# Substitutions in an antibody Fv directed at a Methanothrix deaminase domain protein

A loop tyrosine stands out at the binding site on this CMP/dCMP-type deaminase domain-containing protein from Methanothrix, where both chains of the starting Fv meet its side chain. All structures and binding outcomes described here are computed predictions, with no experimental affinity data behind them.

Target sequence: MATTKEQDRNLRDAAEELFGYSPCLHCRNFIKDVYAEGVHCRAFTDIDIPEEIFFGRNLHKDPYPGDHGIQFDPED

Starting design: VH: EVQLVESGGGVVQPGGSLRLSCVASGFPFGHYRMNWVRQAPGKGLEWVAFVTSEEDEKYYAESVRGRFTISRDDSKNTVFLQMDSLRPEDTAIYYCAKFITFVTPSGVTLTFKHWGQGTLVTVSS VL: QSALTQPASVSGSPGQSITISCTGTSSDIIGKNSVSWYRQHPGEAPKAIIFDDSKRLSGISNRFSGSKFGNTASLTISGLQAEDEADYYCAALNPNSPTLFGGGTKVTVL

This is the structural model for those sequences.
């Protein structure tokens, strides 16, 4: 019987297979505003999260112009 | 306000070449992928190509693969479509288009919210 | 040729409701992908009206509604007005692959 953490990981892995990986969906700084126009986090509130970050080509471990000193903070 | 302005269309013979430009404003251009979508006279919409924001990946419709090249110059807020070996079937209005991203209950989706006015390409002998 | 099939035309009288269908030629195209709808008036660029199967973009009248069942998406326009006369396109969207557009439906307001 899988634990709750293992079940959550399995669901995220399946979603990533269908829609590609986005680290921002697994970040404590992400602002989940369902059906609002654009994707935002505490680093990028006035503009959309840059595509290269949102779609995982840049993991945002380092400062990015305009991120206000806020970077990726993974949820466990 | 987001604006996209295409240019470079015209009349060319089969086998000829054209380069389309789309100048963007009103958003941080270098943060977004950019798309070309075309529409043949009296026909529907066909996605043609997109390029990632950092220009490291380029995707093409099978109908244009090997003949068209998408590129971008972020210093000029411009996306380009180089069209070579043109065929009569490439006759269309070519639109520059920008996605917007939405969070959904199950993940994310993309929608073409912003379009230019289009530029007409006619390929005829 | 389009992977998404729409009727070539649909007509209705002012004040009536009409529905435009969009069916995938493969059984999974519509069912597995987010569907959006675009309206195009003559001589203009397309305008997005519906995303994620049923959600209206900001500023779009609630006379427009979208739904999805199985491999068919539908756009319904209620309270038809002259300005609704346009071409309408469905699209199936995946962030990492080409967007697939339907062939378009011409709506005529009688």
């Amino acid at each position: 019987m899988a634990t709750t953490k293992e079940q959550d990981r399995n669901l995220r892995d399946a979603a990533e297979e269908l829609f590609g990986y986005s680290p921002c969906l697994h970040c404590r700084n992400f602002i989940k505003d369902v059906y609002a126009e654009g994707v935002h986090c505490r680093a990028f509130t006035d503009i959309d999260i840059p595509e290269e970050i949102f779609f995982g080509r840049n993991l945002h471990k380092d400062p990015y112009p305009g991120d206000h000193g806020i970077q990726f903070d993974p949820e466990d | 306000e987001v604006q996209l302005v295409e240019s470079g269309g015209g009349v060319v013979q089969p086998g000829g070449s054209l380069r389309l430009s789309c100048v963007a404003s009103g958003f941080p251009f270098g943060h977004y992928r950019m798309n070309w979508v075309r529409q043949a006279p009296g026909k529907g919409l066909e996605w043609v190509a997109f390029v990632t924001s950092e220009e490291d990946e380029k995707y093409y419709a099978e109908s244009v693969r090997g003949r068209f090249t998408i590129s971008r110059d972020d210093s000029k807020n411009t996306v380009f479509l180089q069209m070579d070996s043109l065929r009569p079937e490439d006759t269309a209005i070519y639109y520059c288009a920008k996605f917007i991203t939405f969070v959904t209950p199950s993940g994310v989706t993309l929608t073409f919210k912003h379009w230019g006015q289009g530029t007409l390409v006619t390929v005829s002998s | 040729q389009s992977a998404l099939t729409q009727p070539a035309s649909v007509s209705g009288s002012p004040g009536q409701s009409i529905t435009i269908s969009c069916t995938g030629t493969s059984s999974d195209i519509i069912g597995k992908n987010s569907v959006s709808w675009y309206r195009q008036h003559p001589g203009e660029a397309p305008k997005a009206i519906i995303f994620d199967d049923s959600k209206r973009l900001s500023g779009i009248s609630n006379r427009f509604s979208g739904s999805k069942f199985g491999n068919t998406a539908s756009l319904t326009i209620s309270g038809l007005q002259a300005e609704d006369e346009a071409d309408y396109y469905c699209a199936a969207l995946n962030p990492n692959s080409p967007t697939l557009f339907g062939g378009g439906t011409k709506v005529t307001v009688l």

Numbering runs sequentially along each chain and follows no antibody scheme. Binder residues carry the prefix VH or VL, and unprefixed residues belong to the target.

In the starting model, the tyrosine, Y35, is contacted by CDR-H3 and by VL F51, VL D52 and VL K55. CDR-H3 also forms backbone hydrogen bonds with Y35 and G38 and reaches the helical residues F54 and F55. CDR-H1 and CDR-H2 cover a largely charged stretch from I47 to R57. Each trial modifies the working design, meaning the best one so far, and is compared with it.

## Trial 1: VH T52V + VH E57D

With VH T52V + VH E57D, the binder is predicted to bind the target less readily. In CDR-H2, VH T52 packs against R57, whereas the valine, which lacks its hydroxyl, lies against E51. VH D57 makes a salt bridge with R57, which the longer glutamate only grazes. The pose shifts, bringing VH Y59 onto L11 and breaking the backbone hydrogen bond between VH S53 and E51. The new ion pair apparently does not repay this rearrangement, and the starting sequence remains the working design.

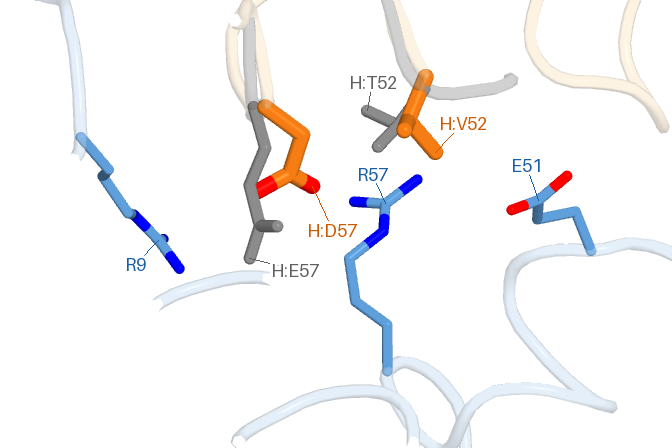
VH E57D and VH T52V near R9, E51 and R57, with the old binder laid onto the new pose, old side chains in gray, new ones in orange and target residues in blue. Dashes in these pictures mark polar contacts in a single prediction; some don't hold up in repeat predictions, and the text doesn't count them.

## Trial 2: VH F102L + VL F51M + VL P95T

Predicted binding strength for the VH F102L + VL F51M + VL P95T variant is lower than for the working design. VH F102 in CDR-H3 spans Y35, A36 and E37, but leucine reaches only Y35. The framework residue VL F51 rests against Y35, a contact that methionine does not sustain. In CDR-L3, VL T95 meets F55 as the proline does. Removing aromatic surface from around Y35 plausibly accounts for the decline, and the variant is set aside.

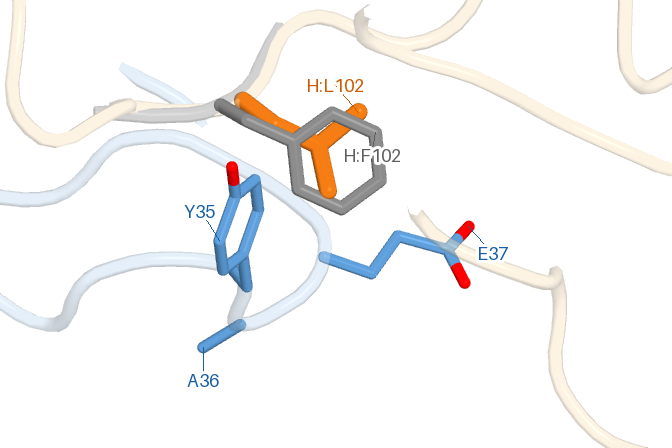
VH F102L beside Y35, A36 and E37.

## Trial 3: VL K55R + VL N94D

The computed affinity conferred by VL K55R + VL N94D roughly equals that of the working design. In CDR-L2, arginine packs against Y35 as lysine does, consistent with their similar aliphatic stems. VL position 94 in CDR-L3 has no stable target contact with either residue. VH V103 loses its contact with K32 at little apparent cost. The working design is unchanged.

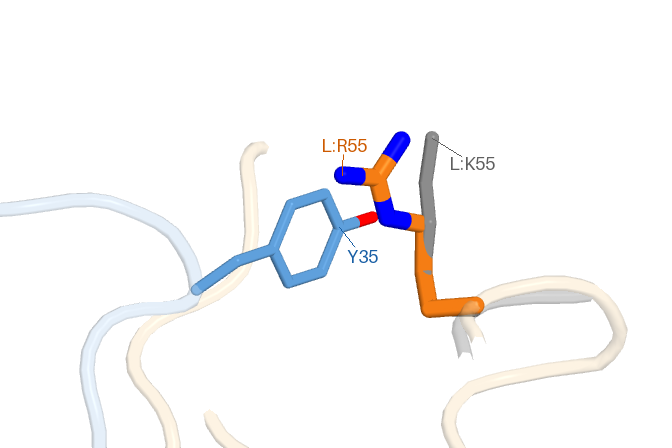
VL K55R beside Y35, with the old binder laid onto the new pose.

## Trial 4: VH K113F + VL F51R

Carrying VH K113F + VL F51R, the binder is expected to bind far less readily. The variant yields no reliable model of the complex, so only the original contacts can be described. VH K113 in CDR-H3 forms a salt bridge with E37, which phenylalanine cannot make, and VL F51R puts a flexible cation in place of a ring lying against Y35. The two effects cannot be separated, and neither substitution is kept.

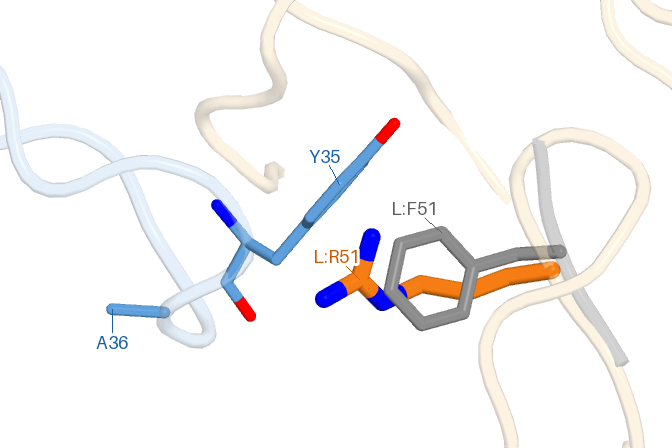
VL F51R near Y35 and A36, with the variant laid onto the earlier design's pose.

## Trial 5: VH T104F + VH L110G + VL S58R

Modelled binding strength for VH T104F + VH L110G + VL S58R is far below that of the working design. In the working design, VH T104 contacts Y35, VH L110 contacts F55, and VL S58 in CDR-L2 sits at the fringe of E37. The variant cannot be placed with confidence. A bulky ring might crowd Y35, while glycine removes a hydrophobic side chain and could loosen CDR-H3. All three substitutions are discarded.

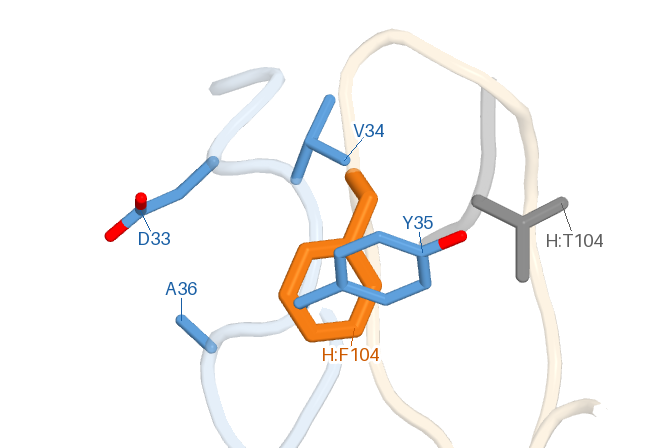
VH T104F near D33, V34, Y35 and A36, with the variant laid onto the earlier design's pose.

## Trial 6: VH K113H + VL S58Y

The predicted affinity conferred by VH K113H + VL S58Y trails that of the working design by a wide margin. Both positions border E37, and no dependable pose emerges. Histidine is shorter than lysine and mostly neutral, but charge need not be the explanation, since both substitutions also introduce rings where there may be little room. Neither is carried forward.

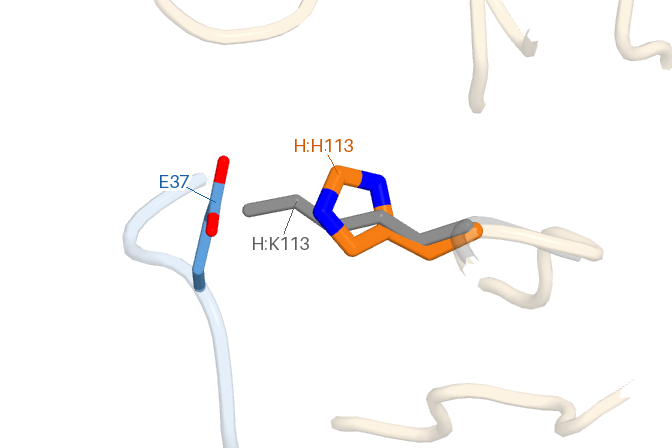
VH K113H near E37, with the variant laid onto the earlier design's pose.

## Trial 7: VH P28F + VH V103H

With VH P28F + VH V103H, the binder is predicted to engage the target much less readily. VH P28 in CDR-H1 rests on I47. VH V103 sits among F30, K32 and V34 while its backbone bonds to Y35. The variant's placement is uncertain, but a polar imidazole may suit this largely nonpolar pocket poorly, and losing proline may alter the shape of CDR-H1. The working design stands.

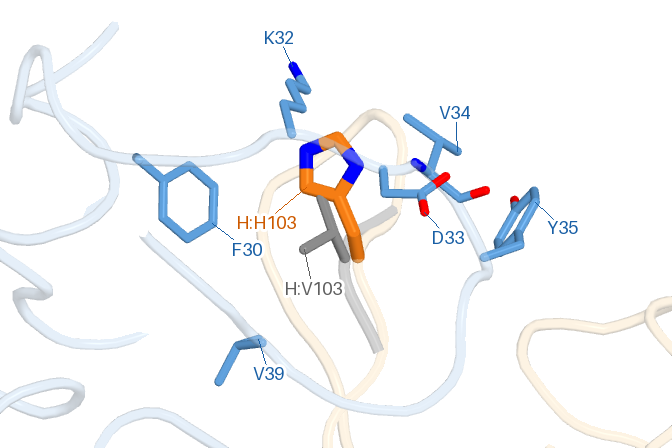
VH V103H near F30, K32, D33, V34, Y35 and V39, with the variant laid onto the earlier design's pose.

## Trial 8: VH S53F + VH V103I + VH P105R

Binding of the VH S53F + VH V103I + VH P105R variant appears much weaker in the prediction than that of the working design. Again, no credible pose is obtained. Isoleucine is a conservative replacement in the F30 pocket. The other changes are more drastic: phenylalanine adds bulk where VH S53 makes a backbone hydrogen bond with E51, and arginine displaces a rigid proline lying on V34 and Y35. The loss cannot be assigned to any one of them, and none is retained.

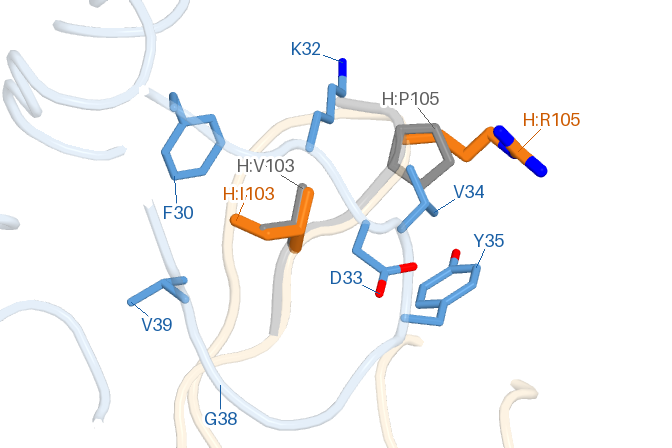
VH V103I and VH P105R near F30, K32, D33, V34, Y35, G38 and V39, with the variant laid onto the earlier design's pose.

## Trial 9: VH T52S + VH I100Y + VH F102L

The expected affinity of VH T52S + VH I100Y + VH F102L falls well short of that of the working design. Serine trims the side chain that meets R57, tyrosine enlarges the CDR-H3 residue lying on E37, and leucine removes the ring spanning Y35 to E37. Reshaping two neighbors of E37 together may spoil the fit to this loop, although the variant's pose is too uncertain to confirm it. The variant is dropped.

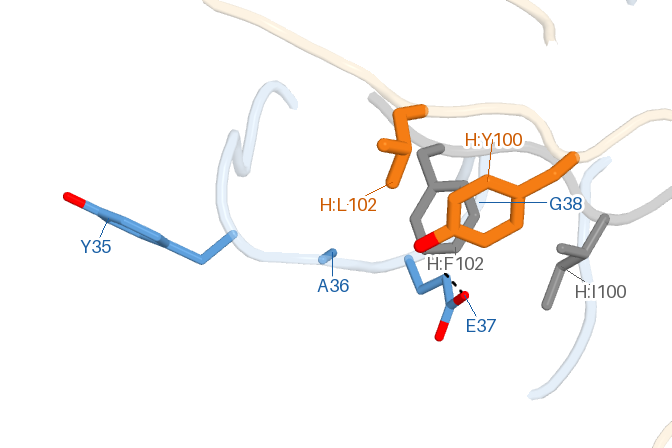
VH F102L and VH I100Y near Y35, A36, E37 and G38.

## Trial 10: VH F102L + VL D52T + VL S58F

Given VH F102L + VL D52T + VL S58F, the binder is computed to bind far less readily. VL D52 in CDR-L2 hydrogen-bonds to Y35, and threonine lacks its carboxylate, a good acceptor for a phenolic hydroxyl. VL S58F adds bulk near E37, and VH F102L again removes a ring from the same target loop. With no trustworthy pose, these remain possible causes only. The starting sequence is still the working design.

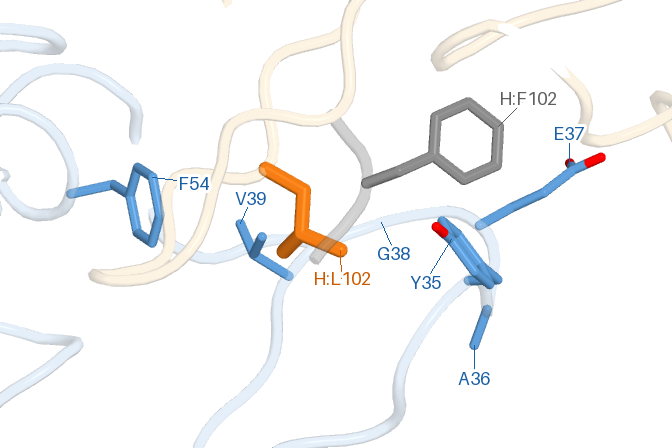
VH F102L near Y35, A36, E37, G38, V39 and F54, with the variant laid onto the earlier design's pose.

## Trial 11: VH F99Y + VH V103F

Predicted binding strength for the VH F99Y + VH V103F variant is higher than for the working design. VH F99 in CDR-H3 has no lasting target contact, whereas tyrosine, with its added hydroxyl, hydrogen-bonds to E51. VH F103 preserves the valine's contacts with F30, K32 and V34 and its backbone bond to Y35, and also reaches L25 as the pose adjusts. Either the new hydrogen bond or the fuller pocket could underlie the gain. Both substitutions enter the working design.

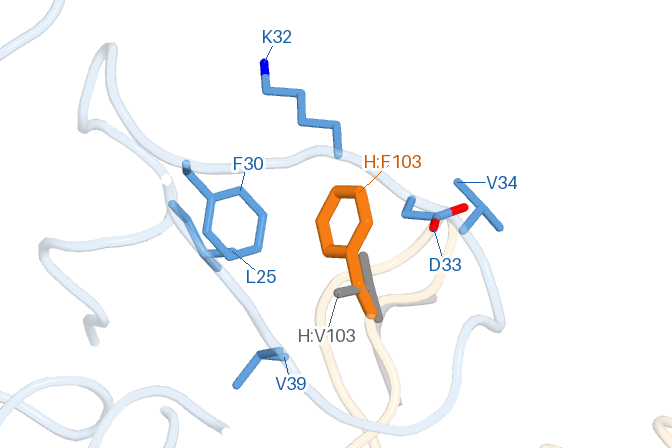
VH V103F among L25, F30, K32, D33, V34 and V39, with the old binder laid onto the new pose.

## Trial 12: VH T101I + VL K55I + VL L93P

The modelled affinity conferred by VH T101I + VL K55I + VL L93P exceeds that of the working design. In that design, VH T101 in CDR-H3 packs only against V39 and bonds to the G38 backbone. Isoleucine keeps both interactions and extends to F54 and F55, a nonpolar surface that probably suits it better than it does a hydroxyl. VL I55 still contacts Y35, while VL position 93 in CDR-L3 makes no persistent contact before or after. The pose moves, and VH S53 loses its backbone bond with E51. All three substitutions are carried forward.

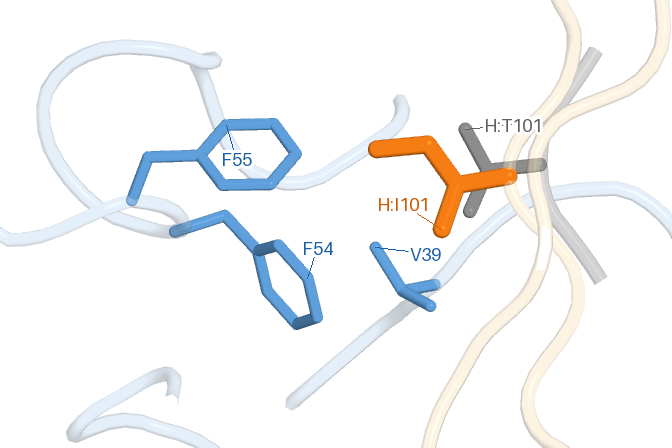
VH T101I beside V39, F54 and F55.

## Trial 13: VH R33S + VH K113I + VL P98K

With VH R33S + VH K113I + VL P98K, the binder is predicted to bind the target more readily. VH R33 in CDR-H1 forms a salt bridge with E51 but also lies close to the like-charged R57. Serine avoids that repulsion, retains the backbone hydrogen bond with E51 and adds another hydrogen bond to it. In the shifted pose, VH Y99 also packs against E51.

VH I113 gives up the salt bridge with E37 and only skims that residue, so the ion pair is dispensable in this background. In CDR-L3, VL K98 loses the proline's marginal contacts with L11 and L18. The new arrangement around E51 is a plausible source of the gain, and this variant becomes the working design.

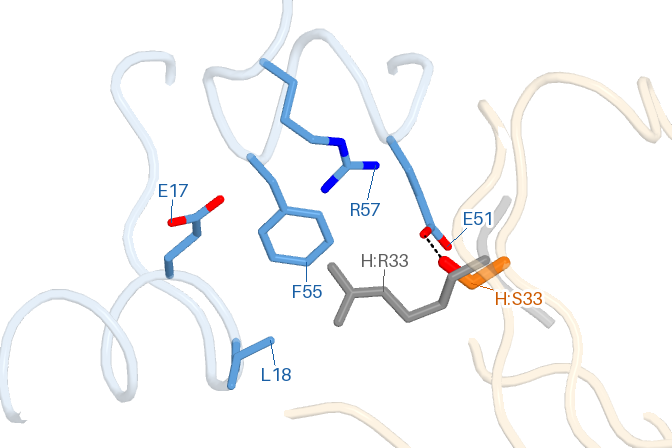
VH R33S near E17, L18, E51, F55 and R57.

## Trial 14: VH S33R + VH F103V + VL I55K

Computed binding strength for VH S33R + VH F103V + VL I55K, which restores three starting residues, is lower than for the working design. VH R33 regains its salt bridge with E51 and touches F55, but again approaches R57, and VH Y99 no longer packs against E51. VH S53 recovers its backbone bond with E51, while VH E54 moves near that like charge. VH V103 keeps the backbone bond to Y35 and contacts D33 and V34, but leaves L25, F30 and K32. VL K55 meets Y35 as isoleucine does. The result supports the three earlier substitutions as a group, and the reversions are not adopted.

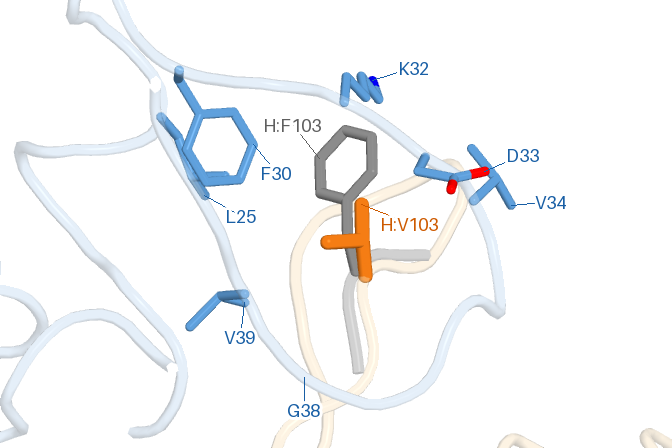
VH F103V near L25, F30, K32, D33, V34, G38 and V39.

## Trial 15: VH H31Q + VH L110S + VL F51Y

The predicted affinity conferred by VH H31Q + VH L110S + VL F51Y lies far below that of the working design. In CDR-H1, VH Q31 reproduces the histidine's packing on P50 and backbone bond to E51. VH S110 loses the leucine's glancing contacts with F19 and F55. VL Y51 leaves Y35 and only brushes V34, suggesting that the extra hydroxyl is poorly accommodated. Although VH I101 gains a contact with E51, CDR-H3 loosens along the target loop: VH I100 loses E37, VH F102 loses A36, and VH F103 loses its backbone bond to Y35. The variant is not kept.

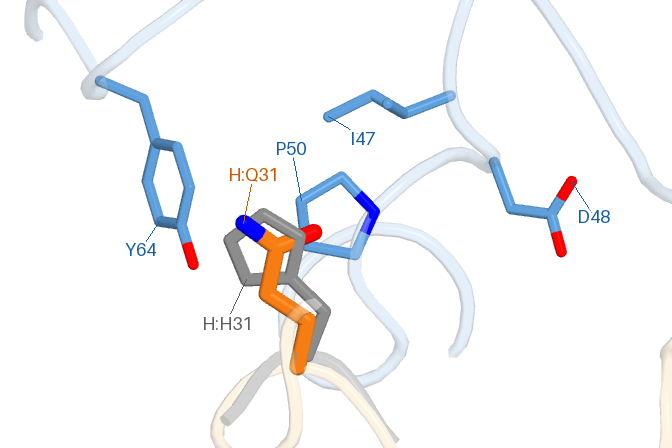
VH H31Q near I47, D48, P50 and Y64.

## Final design

The best design is that of trial 13, which combines VH R33S + VH F99Y + VH T101I + VH V103F + VH K113I with VL K55I + VL L93P + VL P98K. It is predicted to bind far better than the starting design, and its interface is modelled with confidence.

Final sequence: VH: EVQLVESGGGVVQPGGSLRLSCVASGFPFGHYSMNWVRQAPGKGLEWVAFVTSEEDEKYYAESVRGRFTISRDDSKNTVFLQMDSLRPEDTAIYYCAKYIIFFTPSGVTLTFIHWGQGTLVTVSS VL: QSALTQPASVSGSPGQSITISCTGTSSDIIGKNSVSWYRQHPGEAPKAIIFDDSIRLSGISNRFSGSKFGNTASLTISGLQAEDEADYYCAAPNPNSKTLFGGGTKVTVL

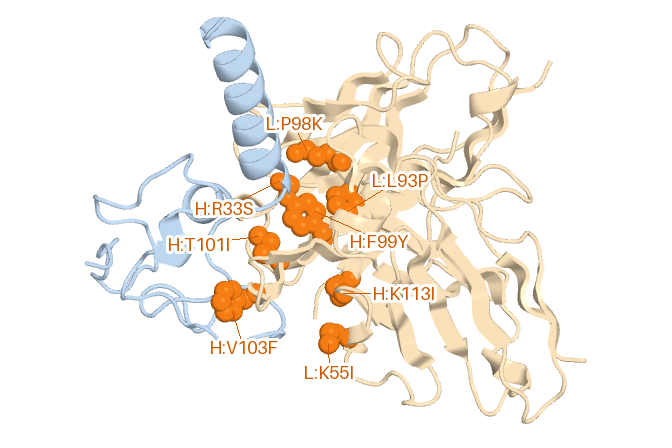
The final complex, with the target in pale blue, the binder in pale orange and side chains that differ from the start as orange spheres.

## What the target asks of a binder

The predictions favor a CDR-H3 that pairs with the backbone of Y35 and G38 while presenting nonpolar side chains to the nearby pockets. The preferred residues are phenylalanine at VH 103 for L25, F30, K32 and V34, isoleucine at VH 101 for V39, F54 and F55, and phenylalanine at VH 102 for A36 and E37. Y35 is best enclosed by VH T104, VH P105 and VL F51, with VL D52 as its hydrogen-bond partner. VL position 55 appears more tolerant, contacting Y35 as lysine, arginine or isoleucine.

At E51, the models favor neutral hydroxyl donors, VH S33 and VH Y99, over an arginine that also approaches R57. VH E54 supplies a salt bridge to R57, and VH P28, VH H31 and VH Y32 cover I47, P50 and D48, respectively. A salt bridge to E37 is not required.

The changes to avoid are replacing VL F51, exchanging VH F102 for leucine, shrinking VH L110, and placing rings at VH 113 or large residues at VL 58. Every variant carrying one of these is predicted to bind less well. Because no substitution is tested alone, these preferences are inferences from combinations.